# Fitting a nanobody to a nucleotidyltransferase domain

How can a binder cover exposed hydrocarbon while satisfying the charges and backbone groups beside it? That is the problem posed by this largely helical site on a polymerase beta nucleotidyltransferase domain-containing protein from Verrucomicrobiota. All structures and binding effects here are computed, not measured.

Target: MSVEGISELKETAVAYQAAVQFPALNDPRYPVHRVARSLDPYLRVIVERFQPERIILFGSYAYGQPDEHSDFDLLIIRRNIISEKASNMEIAGAFWDVPGQRPSFTILSKTPERIADRLAVKSPFYEEILGKGLEVYVAS

Starting nanobody (VHH): QVQLQESGGGLVQAGGSLRLSCAVSGIIISSYFMYWYRQAPGKQRELVAIITYNGLTFYADSAKGRFTISRDNTKNTVYLQMDNLKPEDTAVYYCNAHRGSADYWGQGTQVTVSS

Backbone model:
Amino acid sequence: MSVEGISELKETAVAYQAAVQFPALNDPRYPVHRVARSLDPYLRVIVERFQPERIILFGSYAYGQPDEHSDFDLLIIRRNIISEKASNMEIAGAFWDVPGQRPSFTILSKTPERIADRLAVKSPFYEEILGKGLEVYVAS
Amino acid sequence: QVQLQESGGGLVQAGGSLRLSCAVSGIIISSYFMYWYRQAPGKQRELVAIITYNGLTFYADSAKGRFTISRDNTKNTVYLQMDNLKPEDTAVYYCNAHRGSADYWGQGTQVTVSS
């Protein structure tokens, strides 16, 4: 394999990884659109490293009145996790790879089955998130 | 005068399929979380499936991979497609619409799966 062949493989791999986009962040109906660039690189890290089924933005940036101290509140729907706490810690740890000043996050990792359990008892918290939240990512 | 009317139940052999319908009047289903529950004799009522306002679906473990919830907003109707039915799926199946303090239930439809 030549030096040119190695370089072409590296560029192809980089282009492949740069394909993830989050167009929902730019919907002007949602407050997050004003700060989409602040959230976008963190969503990219989550998707690239952990391949969740869905990411739902909730809280003030989805349906409230955020300010400069408000958290980005994310529900991360994943399968095959050891525990919700371990998943939250993995995700938060990966945020250190994003350069610049880090915004505040609330991360909730749930399996689809756990969400079904919460909805079976009509949890107001999960009904609000799943009814009013912004789906910023869904796996193909 | 909200009314939820289930239909499509009946007797079916194990491995068979049924499609349940829940025709709704008096509310607009696209503004509600729509649920299917079931209750076998002597057991507590249990969740089967959920469809949210935004069309997201969730399933109990016992239904996953075999049952599909869907809706048709133009007909104001929710469906439960049940495939590969087993005797343990025998129950009365209830449609439920829920939003905040509003909570509406149908009268149920019997599903019986014979071996």

Numbering is sequential along each chain, not by an antibody scheme. Each candidate makes substitutions in the parent, the best binder so far.

## 1. T52W and N54I

In CDR2, Thr52 grazes target Leu130, and Asn54 hydrogen-bonds to the backbone of target Leu130 and Gly131. Would swapping in T52W and N54I be an upgrade?

Result: No, a large predicted downgrade, so the parent stays. No reliable binding pose emerges. Tryptophan may be too bulky, and isoleucine cannot make side-chain hydrogen bonds, but neither effect is isolated.

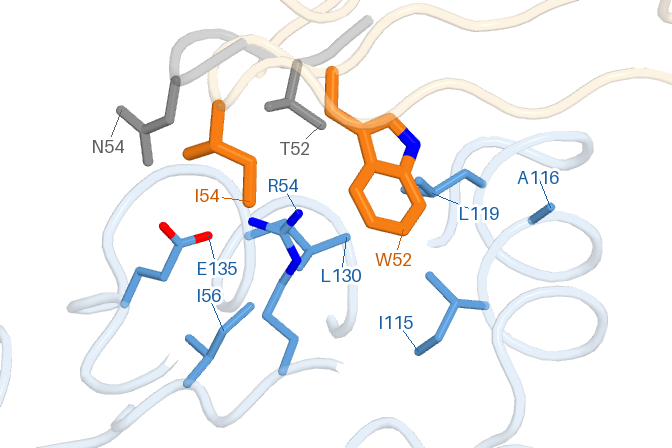
N54I and T52W near target Arg54, Ile56 and Leu130, with old side chains gray, new ones orange and target residues blue. Throughout, dashed lines are the polar contacts of just the one model drawn; the text goes by what most predictions agree on, which may be fewer bonds.

## 2. T57P

Thr57 in CDR2 has no consistent target contact. Does T57P tend to improve or spoil binding?

Result: It is predicted to do neither, and the parent stays. Proline only brushes target Arg54, probably too lightly to matter.

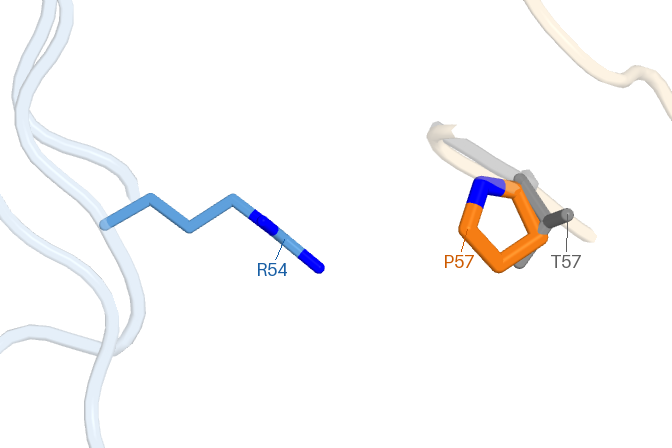
T57P beside target Arg54.

## 3. Y35N, F58L and Y59L

Tyr35 in CDR1 lies against target Leu119 and Lys122, hydrogen-bonding to the Leu119 backbone and Glu127. In CDR2, Phe58 covers target Ile115, Ala116, Leu119 and Leu130, while Tyr59 grazes Ala116. With Y35N, F58L and Y59L, would binding get stronger?

Result: No, it is predicted to weaken greatly, and the parent stays. The binder cannot be placed confidently. Shrinking two well-connected aromatic residues plausibly hollows out the interface, though the blame cannot be divided.

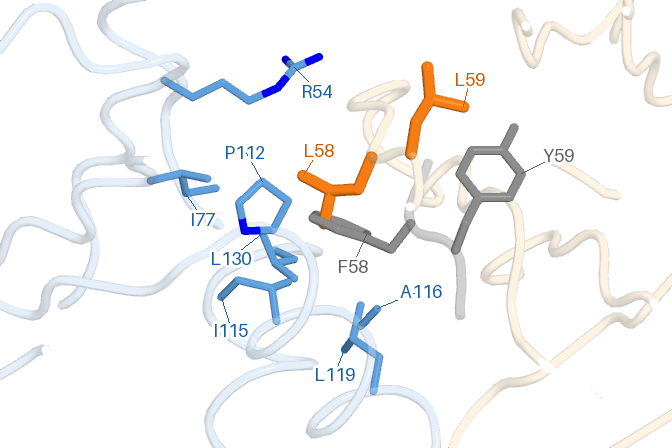
F58L and Y59L near target Ile115, Ala116, Leu119 and Leu130.

## 4. T52V, N54L and L56I

Binder Thr52 skims target Leu130, binder Asn54 bonds to the target backbone, and binder Leu56 rests against target Arg54. Compared with the parent, does the T52V, N54L, L56I version bind better?

Result: Yes, predicted binding improves, and this becomes the parent. Val52 packs against target Leu130, and binder Ile56 keeps the Arg54 contact. Leu54 lightly touches target Ile56, Leu130, Gly133 and Glu135. Better nonpolar fit may outweigh the loss of Asn54's hydrogen bonds and of Tyr35's bond to target Glu127.

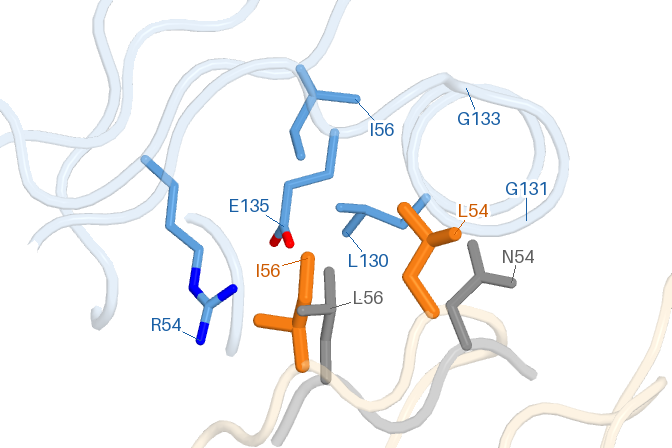
L56I and N54L near target Arg54, Ile56, Leu130 and Glu135.

## 5. I28T

Ile28 in CDR1 makes no lasting target contact. Suppose someone swaps in I28T: is that an upgrade?

Result: No, the prediction is more of a wash, and the parent stays. Threonine also leaves the target alone, which probably explains the tie.

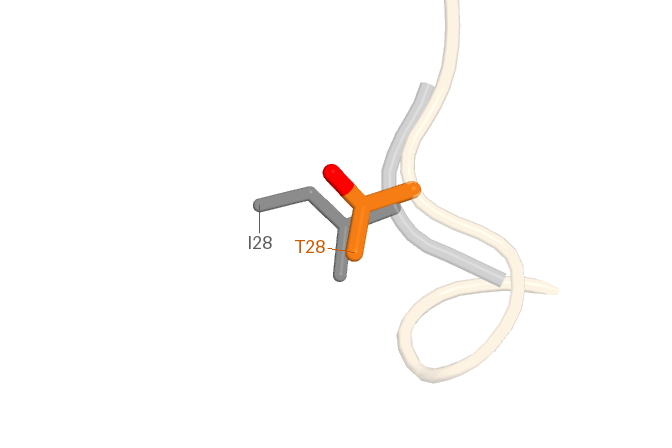
I28T, with no target residue close enough to draw.

## 6. Y53R

Tyr53 in CDR2 sits against target Gly131. Does Y53R tend to improve or spoil binding?

Result: It improves predicted binding and is carried forward. Arg53 sits against the same glycine, so the contacts do not explain the gain. Longer-range attraction to the target's acidic residues is one possibility.

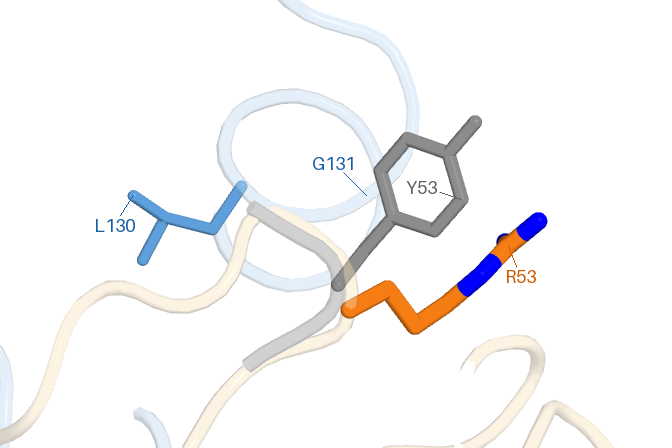
Y53R beside target Leu130 and Gly131.

## 7. L54F

In the current parent, Leu54 nestles against target Leu130 and Gly131. If the binder carried L54F, would binding get stronger?

Result: No, it is predicted to weaken, so leucine stays. Phe54 packs against target Ile56, Leu130 and Glu135, and binder Arg53 gains a hydrogen bond to the target's Gly133 backbone. Like-charge pairings of binder Asp61 and Lys64 with target Glu113 and Arg79 disappear, but so does Val52's packing against Leu130. The ring may shift the binder at a cost the new contacts cannot repay.

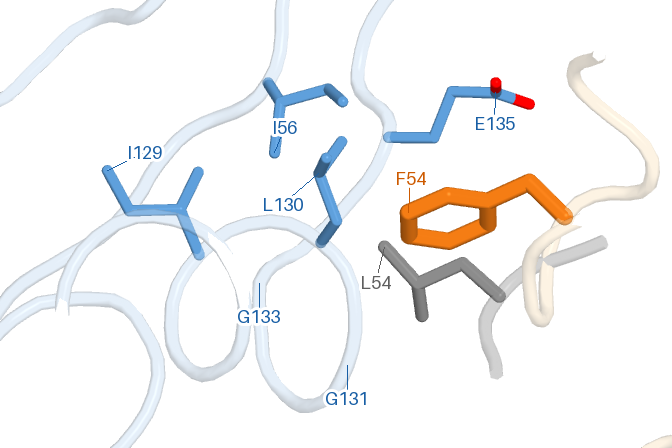
L54F near target Ile56, Leu130, Gly133 and Glu135.

## 8. I29V

Ile29 in CDR1 has no regular partner on the target. Compared with the parent, does the I29V version bind better?

Result: No, modelled binding is on a par, and the parent stays. Valine finds no partner either, so the missing carbon seems unimportant.

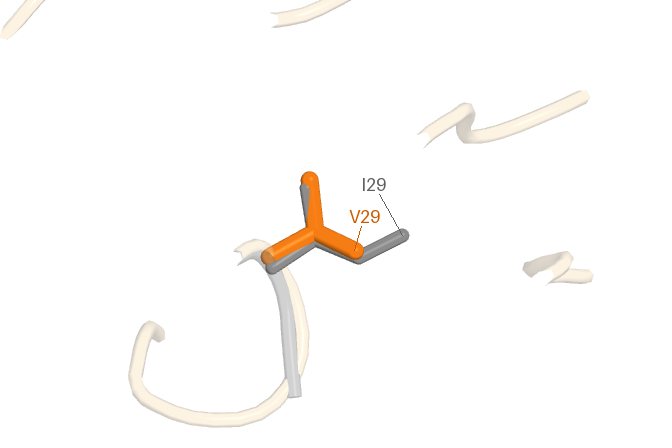
I29V, with no target residue near enough to show.

## 9. Y59F

Binder Tyr59 just reaches target Ala116. Would swapping in Y59F be an upgrade?

Result: No, a predicted wash, leaving the parent unchanged. Phenylalanine keeps the same faint contact, suggesting that the hydroxyl contributes little.

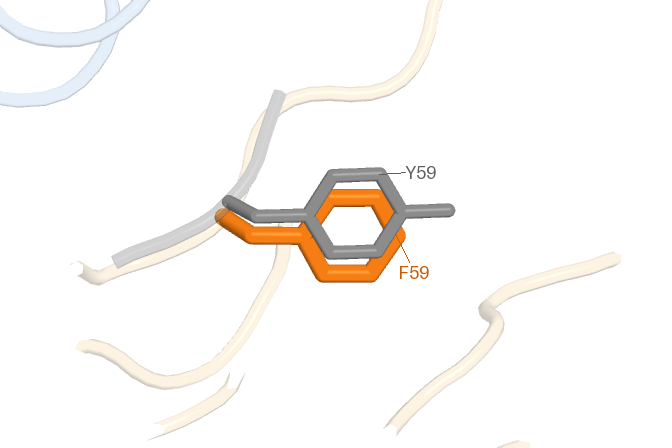
Y59F, with no target residue drawn.

## 10. F33Y, Y35F and I56H

Phe33 in CDR1 covers target Leu119, Glu127, Leu130 and Gly131. Binder Tyr35 touches target Leu119 and Lys122 and bonds to the Leu119 backbone, while binder Ile56 meets target Arg54. Do F33Y, Y35F and I56H improve or spoil binding?

Result: They spoil predicted binding severely, and the parent stays. No dependable pose is found. Possible causes include a crowded new hydroxyl at position 33, a lost hydrogen bond at 35 and a poorly fitting polar ring at 56.

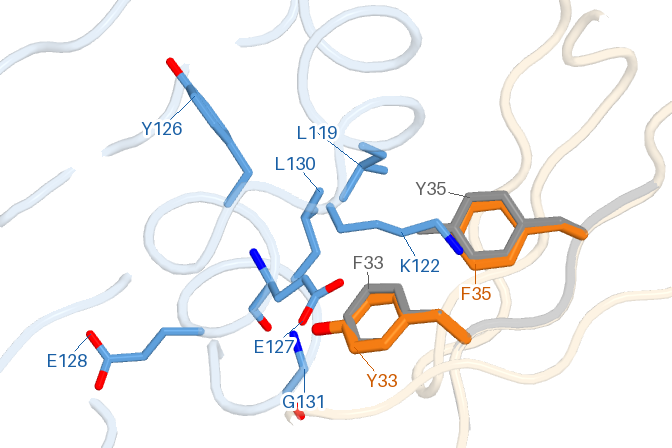
F33Y and Y35F laid onto the parent's pose, near target Leu119, Lys122 and Glu127.

## 11. T57P

Binder Thr57 still lacks a steady contact, but its CDR2 neighbours have changed since candidate 2. Would T57P now strengthen binding?

Result: No, predicted binding stays about the same, and the parent is kept. Pro57 brushes target Arg54, and binder Leu54 gains a backbone-to-backbone hydrogen bond with target Leu130. The loop seems to tolerate proline's rigidity without a net benefit.

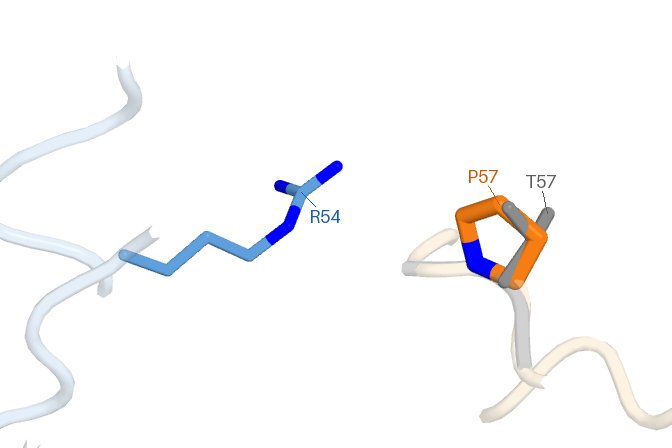
T57P next to target Arg54.

## 12. F33I, R53T and L54Y

Binder Phe33, Arg53 and Leu54 all touch target Gly131, with Phe33 and Leu54 also meeting target Leu130. Does the F33I, R53T, L54Y version bind better than the parent?

Result: No, predicted binding declines sharply, and the parent stays. The pose is too uncertain to read. Candidates 6 and 7 suggest that losing arginine and placing a ring at position 54 could both hurt, while isoleucine's share is unknown.

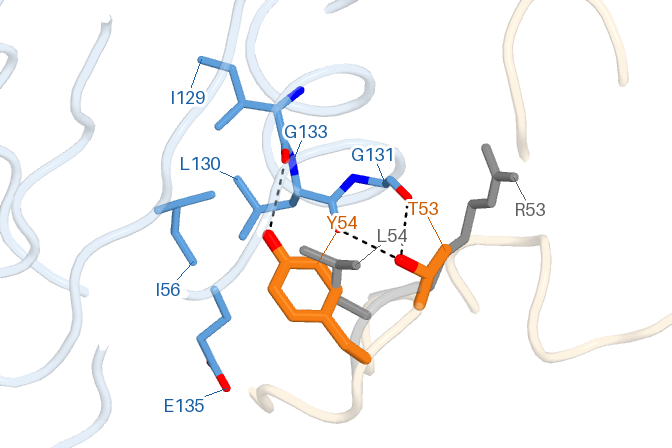
L54Y and R53T near target Leu130, Gly131 and Gly133.

## 13. I56L

Binder Ile56 leans on Arg54 in a target strand. Suppose someone restores the starting residue with I56L: is that an upgrade?

Result: No, a predicted downgrade, so isoleucine stays. Leucine touches the same arginine, leaving the difference unexplained by contacts. Isoleucine's branching near the backbone may steady CDR2, and this reversal suggests that L56I contributes to the gain in candidate 4.

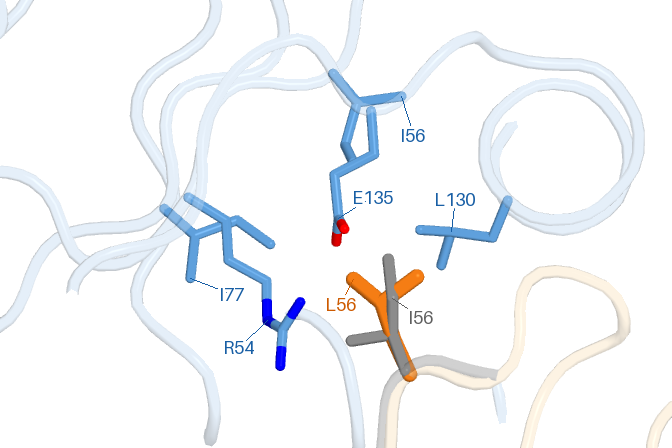
I56L near target Arg54, Ile56 and Ile77.

## 14. S31D and F33N

In CDR1, Ser31 has no stable contact, while Phe33 lies across target Leu119, Glu127, Leu130 and Gly131. Do S31D and F33N improve or spoil binding?

Result: They improve predicted binding, and both are carried forward. Asn33 packs against target Glu127 and hydrogen-bonds to it, and binder Tyr35 regains its own Glu127 bond. Binder Tyr37 now touches target Lys122, and Leu54 bonds backbone to backbone with target Leu130. An amide probably suits the carboxylate better than a nonpolar ring does. Asp31 makes no steady contact, but its contribution cannot be excluded.

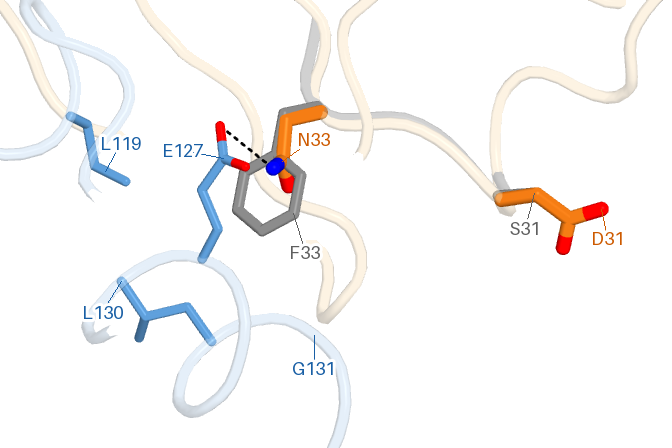
F33N and S31D near target Leu119, Glu127, Leu130 and Gly131.

## 15. I50L and L54Q

In CDR2, Ile50 presses on target Leu119, while Leu54 meets target Leu130 and Gly131 and shares a backbone hydrogen bond with Leu130. With I50L and L54Q, would binding get stronger?

Result: No, it is predicted to weaken greatly, and the parent stays. No convincing pose remains. Altered branching at position 50 or added polarity at 54 could disturb packing against the target's leucines.

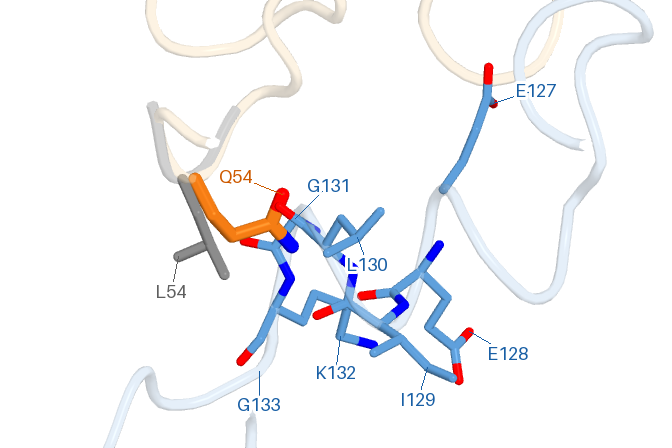
L54Q laid onto the parent's pose, near target Leu130 and Gly131.

## What this target wants

Candidate 14 is the best overall, with predicted binding far better than the starting nanobody's. It carries S31D, F33N, T52V, Y53R, N54L and L56I.

Final sequence: QVQLQESGGGLVQAGGSLRLSCAVSGIIISDYNMYWYRQAPGKQRELVAIIVRLGITFYADSAKGRFTISRDNTKNTVYLQMDNLKPEDTAVYYCNAHRGSADYWGQGTQVTVSS

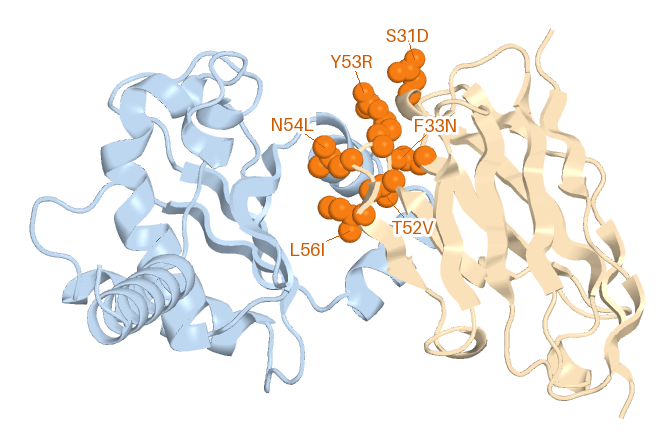
The final complex, with the target pale blue, the binder pale orange and side chains that differ from the start as orange spheres.

The predictions favor nonpolar cover for the target's helical patch around Ala116, Leu119 and Leu130, supplied by the binder's aromatic Phe58 and aliphatic Leu47, Ile50, Val52 and Leu54. Single substitutions give the clearest preferences: arginine over tyrosine at binder position 53, leucine over phenylalanine at 54, and isoleucine over leucine at 56.

Beside that patch, they favor polar partners. Binder Asn33, Tyr35 and His98 hydrogen-bond to target Glu127, while binder Tyr35 and Tyr37 bond to the target backbone. Binder Asn96 and Asp103 engage target Lys122, and binder Lys64 forms a salt bridge with target Glu113, although no candidate tests these last pairings.

The substitutions tried at binder positions 28, 29, 57 and 59 make little predicted difference. The predictions discourage large rings at 52 or 54 and giving up Tyr35, Ile50 or Phe58, though apart from L54F these warnings rest on combined substitutions.